Side-chain replacements in a nanobody against a hemerythrin domain protein

The target was Hemerythrin HHE cation binding domain-containing protein.

Target sequence: MSTSARQGAGSGGDGSGPACENPAACPIETGCIGGRYLPCIDVVRAHEHKLKVCDALEAIADDLPSRVDRLQCLVVASYLVPLLRECHRFEEETVFPAYARSRGTGAVLDRLKGEHLIDEGAADDLTDLLLQTGRGRPIENPEAFGYMLRAFFESARRHVAFERDHVLPAIIACRGGAEAG

Starting nanobody, numbered sequentially rather than by an antibody scheme: QVQLQESGGGLVQPGSSLRLSCAASGFTFSDYNMHWVRQAPGKGPEWVSIILNIDDTTNYATSVKGRFSISRDNPSKTLYLQMNSLRPEDSAVYYCARARYAFFSGGVIYAEFDYRGQGTQVTVSS

Folding the sequences together gives this model.
Amino acid sequence: MSTSARQGAGSGGDGSGPACENPAACPIETGCIGGRYLPCIDVVRAHEHKLKVCDALEAIADDLPSRVDRLQCLVVASYLVPLLRECHRFEEETVFPAYARSRGTGAVLDRLKGEHLIDEGAADDLTDLLLQTGRGRPIENPEAFGYMLRAFFESARRHVAFERDHVLPAIIACRGGAEAG
Amino acid sequence: QVQLQESGGGLVQPGSSLRLSCAASGFTFSDYNMHWVRQAPGKGPEWVSIILNIDDTTNYATSVKGRFSISRDNPSKTLYLQMNSLRPEDSAVYYCARARYAFFSGGVIYAEFDYRGQGTQVTVSS
């Protein structure tokens, strides 16, 4: 079902990105499930996951208060926090160390880790509201709920954009340091 | 290690019923939403149904709504699909699957499945 037109993942659970056995030549579009090699396609997939959730949250916000889809609220509530934590753990364990090898540790990584914590806290609060809404409780303050949704997905989109523009190139450059390789 | 194993498929006539089972291991089954997905020969995967880990809320593809029923038993770590009033177009390999996420937009499901089983064949023919 989810093997969208993207098809970036290779087949099977065996390092599915055929080009990624050479870290210096790993294209962003290749990757594998299981995380053995990585990091180009795994970063792109993590970003895609977060952006898709942002799109779902935006649709909910656009439909407040009277057109909100209660099933969608429950579905998003069930996935939001686990998805974020998985994406953030992956970034902090794999992506940020790769960045640090190229650009060093410091304020950029500290800020990004801080944003992960803030976003996870906001996602916890949103999950509570999404569950209440999906279970049919009245939306007591639709304006505040909409503001919380928009603050979250706008922040997450900016976070992803920053990583795409400034973190990912440093990782690719580090991997491709030897042009032969 | 996550494992999913489907069973219960077979060859049946139109109008028949089948009940598929999926045994799960290697993860806390009750923490995950579960899905059924099917794939007919020469076609791409088609999402069939979801059951949420919260309150067992369910949803179905339009093509099966009213005929199929998804359920789960968390103590036995088993997912089920009851398929009634089977039609030839239901013929496919059926997979149980776990997703990283799923959501619905415009009548379409968007999902990323991280694990599925080997599948069980359902063939509906006269």
């Amino acid at each position: 079902m989810s093997t969208s037109a993207r098809q970036g993942a290779g087949s099977g659970g065996d390092g599915s990105g055929p080009a990624c056995e050479n870290p210096a030549a790993c294209p962003i579009e290749t990757g594998c499930i299981g995380g053995r090699y990585l990091p180009c396609i795994d970063v792109v997939r993590a970003h895609e996951h977060k952006l898709k959730v942002c799109d779902a949250l935006e649709a909910i916000a656009d439909d407040l208060p009277s057109r909100v889809d209660r099933l969608q609220c429950l579905v998003v509530a069930s996935y939001l926090v686990p998805l974020l934590r998985e994406c953030h753990r992956f970034e902090e364990e794999t992506v940020f160390p790769a960045y640090a090898r190229s650009r060093g540790t410091g304020a950029v990584l500290d800020r990004l880790k801080g944003e992960h914590l803030i976003d996870e806290g906001a996602a916890d609060d949103l999950t509570d509201l999404l569950l209440q809404t999906g279970r049919g409780r009245p939306i007591e303050n639709p304006e505040a709920f909409g503001y919380m949704l928009r603050a979250f997905f706008e922040s997450a989109r900016r976070h992803v954009a920053f990583e795409r523009d400034h973190v990912l190139p440093a990782i690719i450059a580090c991997r491709g340091g030897a042009e032969a390789g | 290690q996550v494992q999913l194993q489907e069973s219960g498929g077979g060859l049946v006539q139109p109008g028949s019923s089948l009940r598929l089972s999926c045994a799960a291991s290697g993860f806390t089954f009750s923490d995950y939403n579960m899905h059924w997905v099917r794939q007919a020969p020469g076609k791409g995967p088609e999402w069939v149904s979801i059951i949420l880990n919260i309150d067992d809320t369910t949803n179905y593809a339009t093509s099966v709504k009213g005929r199929f029923s998804i359920s789960r038993d968390n103590p036995s770590k088993t997912l089920y699909l009851q398929m009634n009033s089977l039609r030839p177009e239901d013929s496919a390999v059926y997979y149980c699957a776990r997703a990283r996420y799923a959501f619905f937009s415009g009548g379409v499901i968007y999902a990323e499945f991280d694990y599925r089983g080997q599948g069980t064949q359902v063939t509906v023919s006269s």

All structures and binding outcomes here were predicted by computation, and none came from an assay.

Trial 1 made A99I in the binder's CDR3, where the alanine rested against target Y79. Predicted binding deteriorated sharply versus the parent, here the starting design. I99 found no stable contact, the binder shifted, and its N33 and H35 lost their hydrogen bonds to Y79. The larger, branched side chain probably did not fit beside that ring.

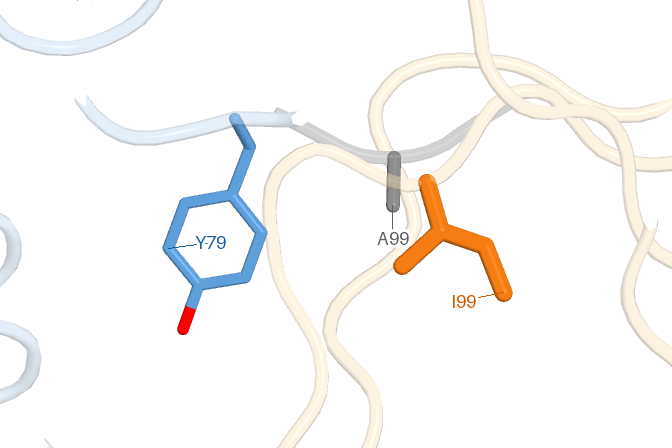
A99I beside target Y79, with the old side chain in gray, the new one in orange and target residues in blue. Only one of the repeated predictions is pictured each time, with dashes for its possible hydrogen bonds; some don't hold up in repeat predictions, and the text doesn't count them.

Trial 2 made N33S+T57V+Y101K. In the parent, N33 hydrogen-bonded to target S78 and Y79, T57 touched target L74, and Y101 lay against target H49, K52, Y79 and L83. The computed consequence for complex formation was a large loss. No reliable binding arrangement emerged, so contacts could not divide the blame among the replacements.

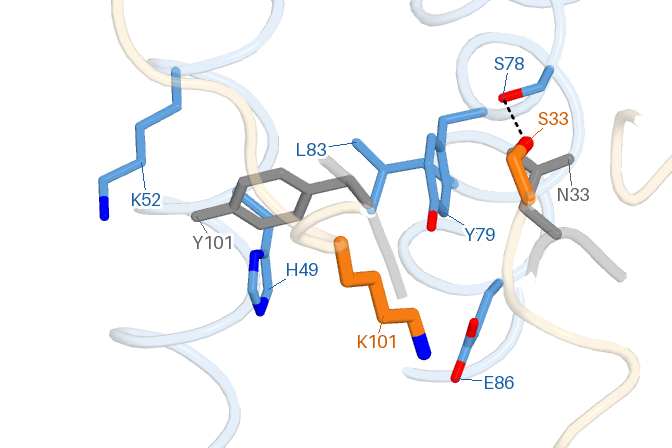
Y101K and N33S with target H49, K52, S78, Y79, L83 and E86.

Trial 3 made N53Y+Y101F. N53 in CDR2 only grazed target S78, while Y101 in CDR3 met target H49, K52, Y79 and L83. The predicted outcome was a gain of affinity, and this variant became the parent. Y53 packed against S78, and F101 kept all but K52. In a shifted pose, binder F103 reached target Y79, though binder E112 lost its salt bridge to target R45. Better aromatic packing may have helped, but neither replacement was tested alone.

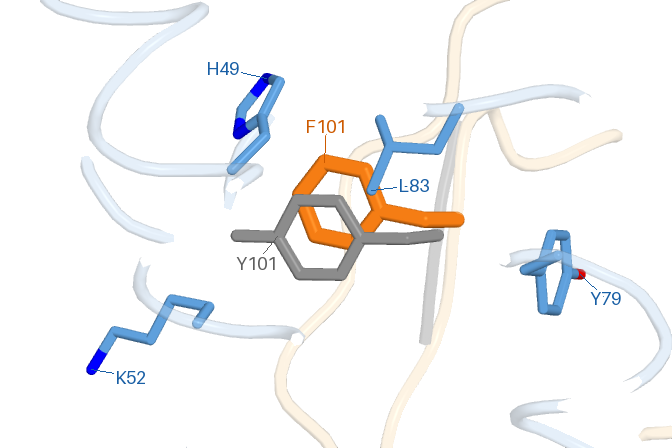
Y101F with target H49, K52, Y79 and L83.

Trial 4 made F103E, replacing a CDR3 ring that lay against target V53, A56, V76, Y79 and L83. Given this replacement, the binder was expected to bind about as well as before, and the parent was kept. E103 only brushed target A56, Q72 and V75. As the pose moved, binder R100 gained target H49 and L83, and binder F101 gained target V53, perhaps offsetting the lost packing.

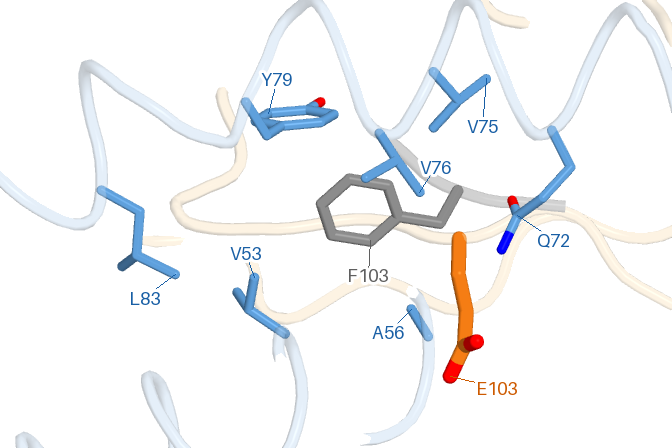
F103E among target V53, A56, Q72, V75, V76, Y79 and L83.

Trial 5 made A99M+A102K at two CDR3 alanines that both touched target Y79. Modelled binding fell far below that of the parent. The variant had no dependable placement on the target, plausibly because long side chains crowded a space suited to methyl groups.

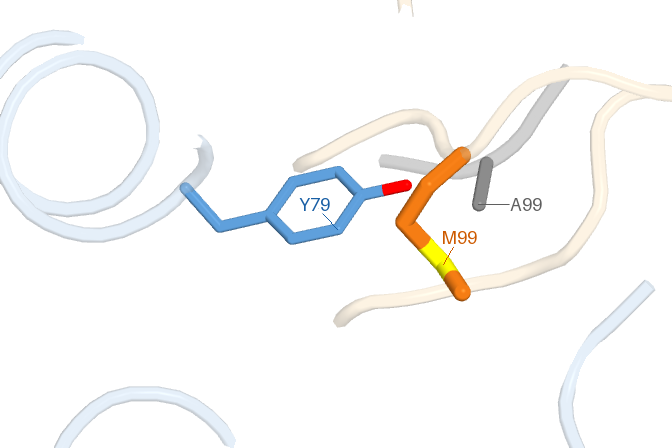
A99M beside target Y79, with the variant laid onto the parent's pose.

Trial 6 made L52Y+F113R. L52 in CDR2 sat on target L74 and V75, whereas F113 in CDR3 had no lasting target contact. For complex formation, the prediction was a large loss. No trustworthy pose was found. Tyrosine may have been too bulky for that aliphatic patch, or arginine may have disturbed CDR3.

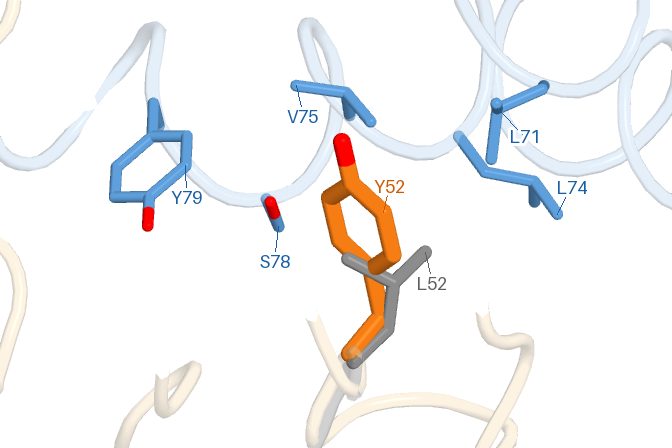
L52Y laid onto the parent's pose, with target L71, L74, V75, S78 and Y79.

Trial 7 made F101Y+F113Y, adding a hydroxyl to each ring. F101 had touched target H49, Y79 and L83, and F113 had no regular partner. A loss of affinity was predicted, so the parent stayed. Y101 touched target H49 and K52 but left Y79 and L83, and binder F103 came away from target V53, V76 and Y79. Together with trial 3, this suggested that the largely nonpolar site preferred phenylalanine at 101.

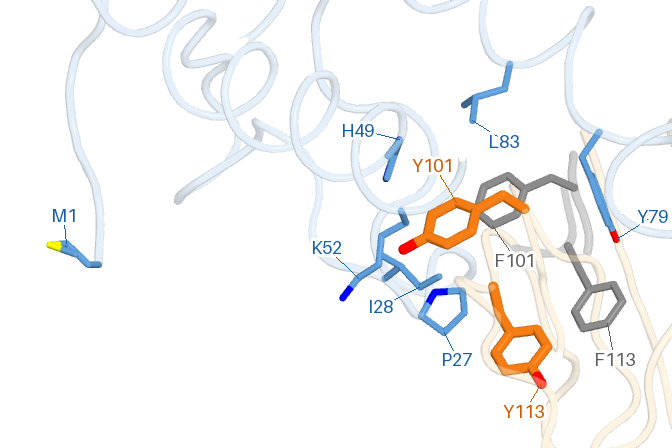
F101Y and F113Y with target M1, P27, I28, H49, K52, Y79 and L83.

Trial 8 made N33S+Y53L+I109F. N33 hydrogen-bonded to target S78 and Y79, Y53 leaned on S78, and I109 had no persistent contact. With these replacements, the binder was expected to bind far worse. In the altered pose S33 scarcely reached Y79, and neither L53 nor F109 engaged the target. A loosened hold on S78 and Y79 was the likely cause.

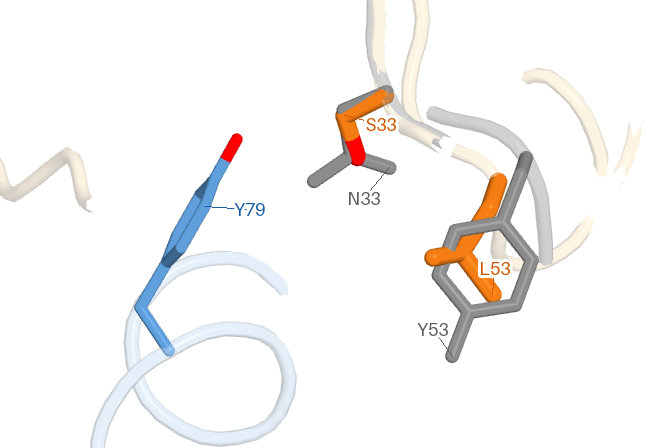
N33S and Y53L near target Y79, with the parent laid onto the variant's pose.

Trial 9 made Y53G+D55Y in CDR2, where Y53 packed against target S78 and D55 skimmed target L74. Computed binding deteriorated greatly versus the parent. Y55 packed against target L74 and R135 and hydrogen-bonded to the latter, but the pose moved, and both G53 and binder I54 were off S78. The new contacts apparently could not repay that loss, and glycine may also have loosened the loop.

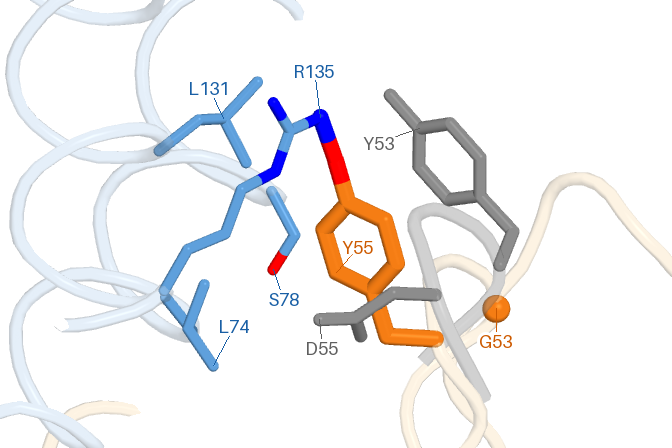
D55Y and Y53G with target L74, S78, L131 and R135.

Trial 10 made N33D+F113M. The N33 amide in CDR1 bonded to target S78 and Y79, while F113 made no steady contact. The modelled consequence for the complex was a large loss, with no credible pose. Aspartate matches asparagine in size but is charged and cannot donate a hydrogen bond, which may have mattered here.

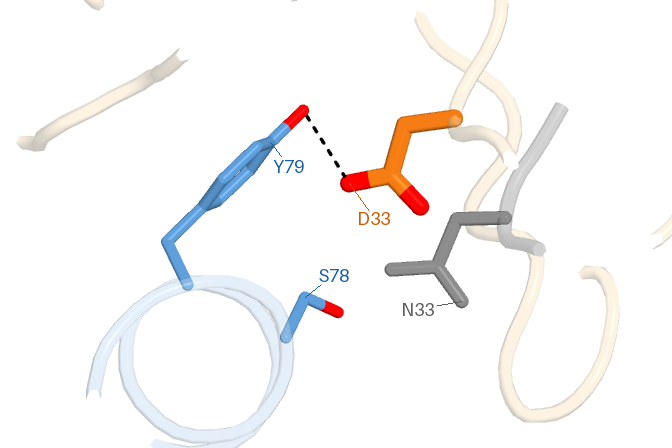
N33D with target S78 and Y79.

Trial 11 made I54V+F103E+F113Y. I54 touched target S78 and L131, F103 covered the nonpolar patch around target V76 and Y79, and F113 still lacked a partner. The predicted outcome was higher affinity, and all three replacements entered the parent. V54 and E103 made only light contacts, and Y113 reached target M1. The pose shifted, with binder D55 forming a salt bridge to target R135 and binder R100 settling against target H49 and L83. Since F103E alone had been neutral, the gain probably needed at least one of the other two.

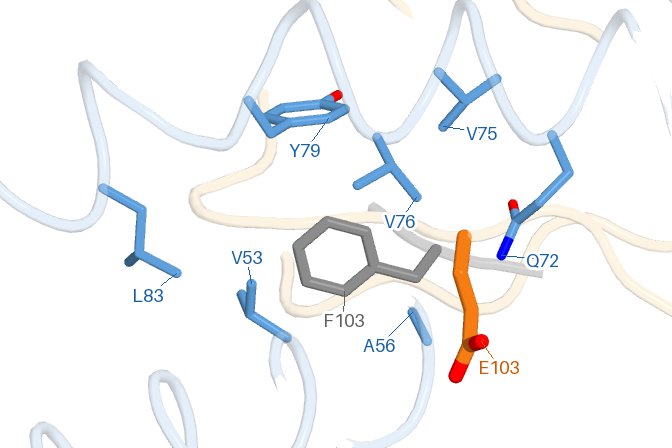
F103E with target V53, A56, Q72, V75, V76, Y79 and L83.

Trial 12 made N33L+I50Y+A102L. N33 bonded to target S78 and, like A102, packed against target Y79, which I50 just grazed. Given these replacements, the binder was expected to bind far worse than its new parent. It could not be placed with confidence, and added bulk around Y79 or the missing amide could each have been responsible.

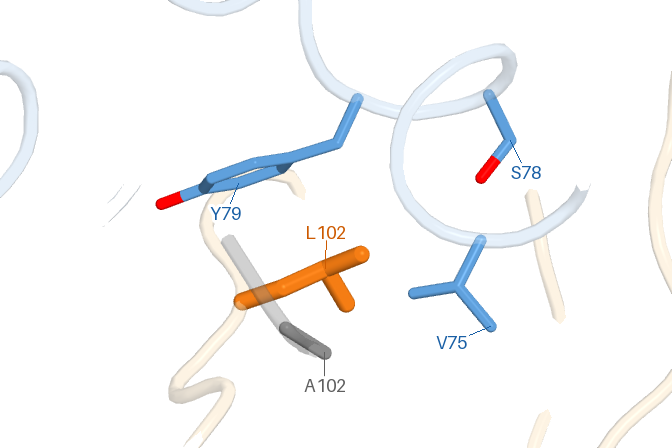
A102L with target V75, S78 and Y79.

Trial 13 made T57V in CDR2, where the threonine rested on target L74. Predicted binding improved over the parent, and the replacement was carried forward. V57 kept the same contact, and binder E112 gained packing against target K52. Exchanging a hydroxyl for a methyl preserved the shape and probably suited the leucine better. It also suggested that the other replacements had driven the loss in trial 2.

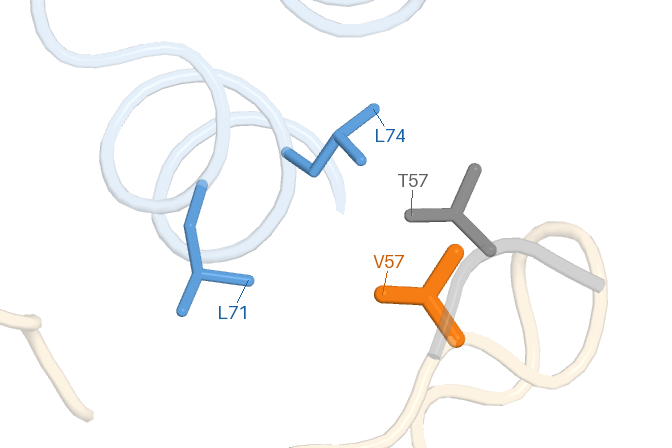
T57V with target L71 and L74.

Trial 14 made V108K+E112D in CDR3. V108 had no stable contact, while E112 touched target H49 and formed a salt bridge with target K52. The computed effect on complex formation was negligible, and the parent was retained. K108 stayed unengaged and D112 kept both partners, so the shorter acid seemed sufficient.

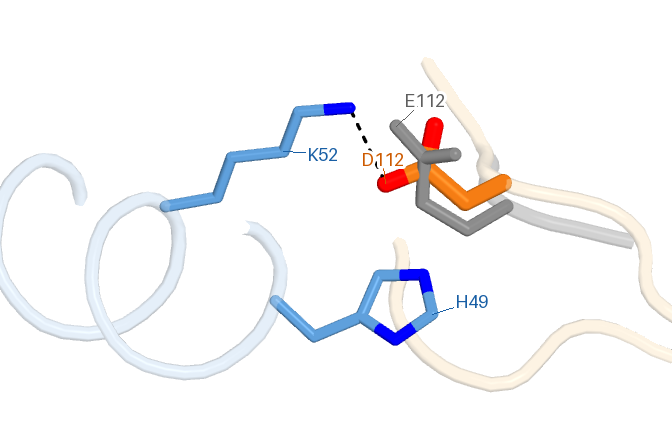
E112D with target H49 and K52.

Trial 15 made N33W+Y53K. N33 bonded to target S78 and Y79, and Y53 both packed against S78 and hydrogen-bonded to its backbone. The prediction was a large loss of affinity. No reliable pose remained to inspect, but both replacements could have disrupted the bonds around S78.

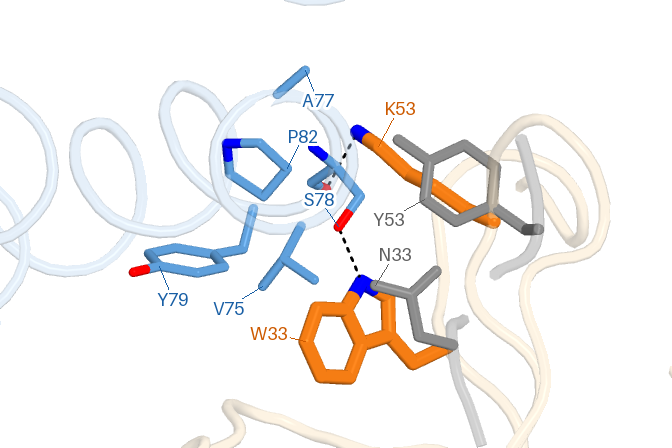
N33W and Y53K with target V75, A77, S78, Y79 and P82.

Trial 16 made D55S at the CDR2 aspartate that paired with target R135. With serine there, the binder was expected to bind worse, and the parent stood. S55 still hydrogen-bonded to R135, but a neutral hydroxyl apparently could not stand in for the salt bridge.

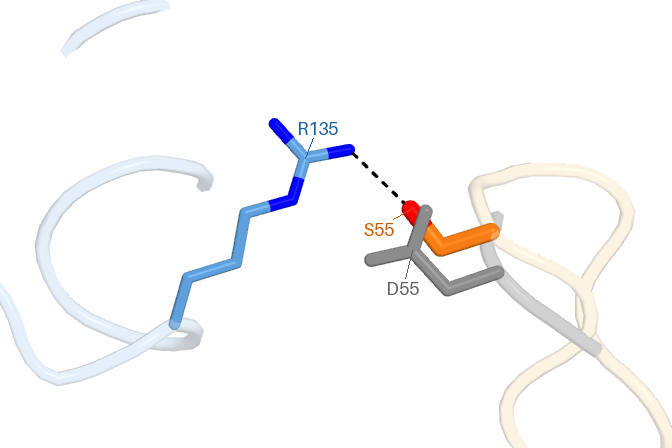
D55S beside target R135.

Trial 17 made N59Y+R100N+Y115W. N59 touched target L71 and Y115 touched target M1, while R100 lay along target H49 and L83 and formed a salt bridge with target E86. Modelled binding dropped steeply versus the parent. Y59 kept L71, but N100 retained only H49, W115 lost contact, and binder F101 slipped off target Y79 and L83. Losing the arginine's reach and charge was a plausible cause, though it was not isolated.

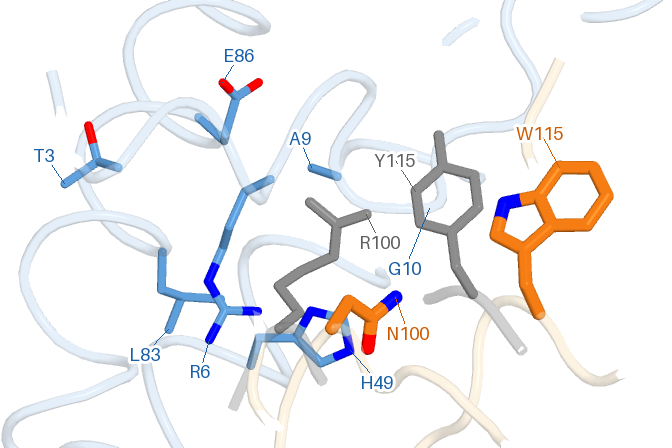
R100N and Y115W with target T3, R6, A9, G10, H49, L83 and E86.

Trial 18 made N33S alone, at the asparagine that hydrogen-bonded to target S78 and Y79. The predicted consequence for complex formation was a large loss. S33 still touched Y79 but made neither bond. The pose shifted, binder Y53 lost its bond to the S78 backbone, and binder F101 left Y79. Serine was probably too short to anchor this network, which may also have contributed to trials 2 and 8.

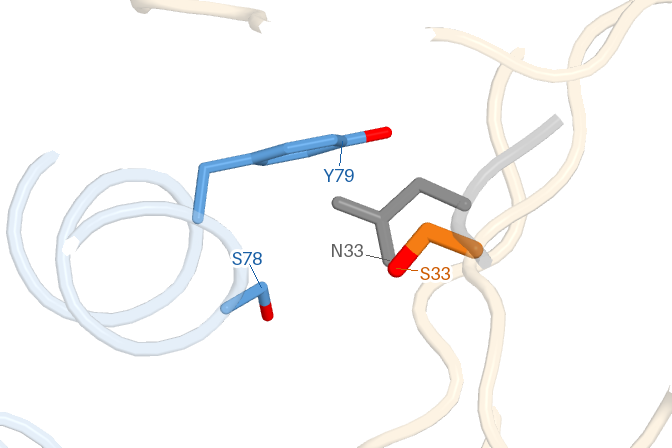
N33S with target S78 and Y79.

The best design was that of trial 13, carrying N53Y+I54V+T57V+Y101F+F103E+F113Y. It was predicted to bind far better than the start, with a confidently modelled interface.

Final sequence: QVQLQESGGGLVQPGSSLRLSCAASGFTFSDYNMHWVRQAPGKGPEWVSIILYVDDVTNYATSVKGRFSISRDNPSKTLYLQMNSLRPEDSAVYYCARARFAEFSGGVIYAEYDYRGQGTQVTVSS

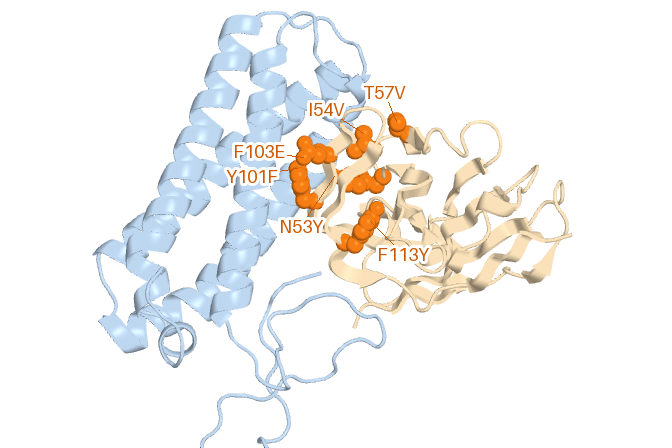
The whole final complex, with the target in pale blue, the binder in pale orange and side chains that differ from the start as orange spheres.

The predictions favored a binder built around target S78 and Y79. Binder N33 hydrogen-bonded to both, H35 to Y79 and Y53 to the S78 backbone, while the small A99 and A102 and the ring of F101 packed against Y79. On the neighboring target L74 and V75, they favored aliphatic side chains, as in binder L52 and V57, with binder F104 against target L71 and Q72.

Around this center they favored complementary charges: binder D55 for target R135, binder R100 for target E86, and either acid at binder 112 for target K52. Binder position 103 did not need a ring. The changes to avoid were replacing N33, enlarging A99 and removing the charge at 55. Bulk at 52 or 102 and the loss of Y53 or R100 also looked unfavorable, although these were tried only alongside other replacements.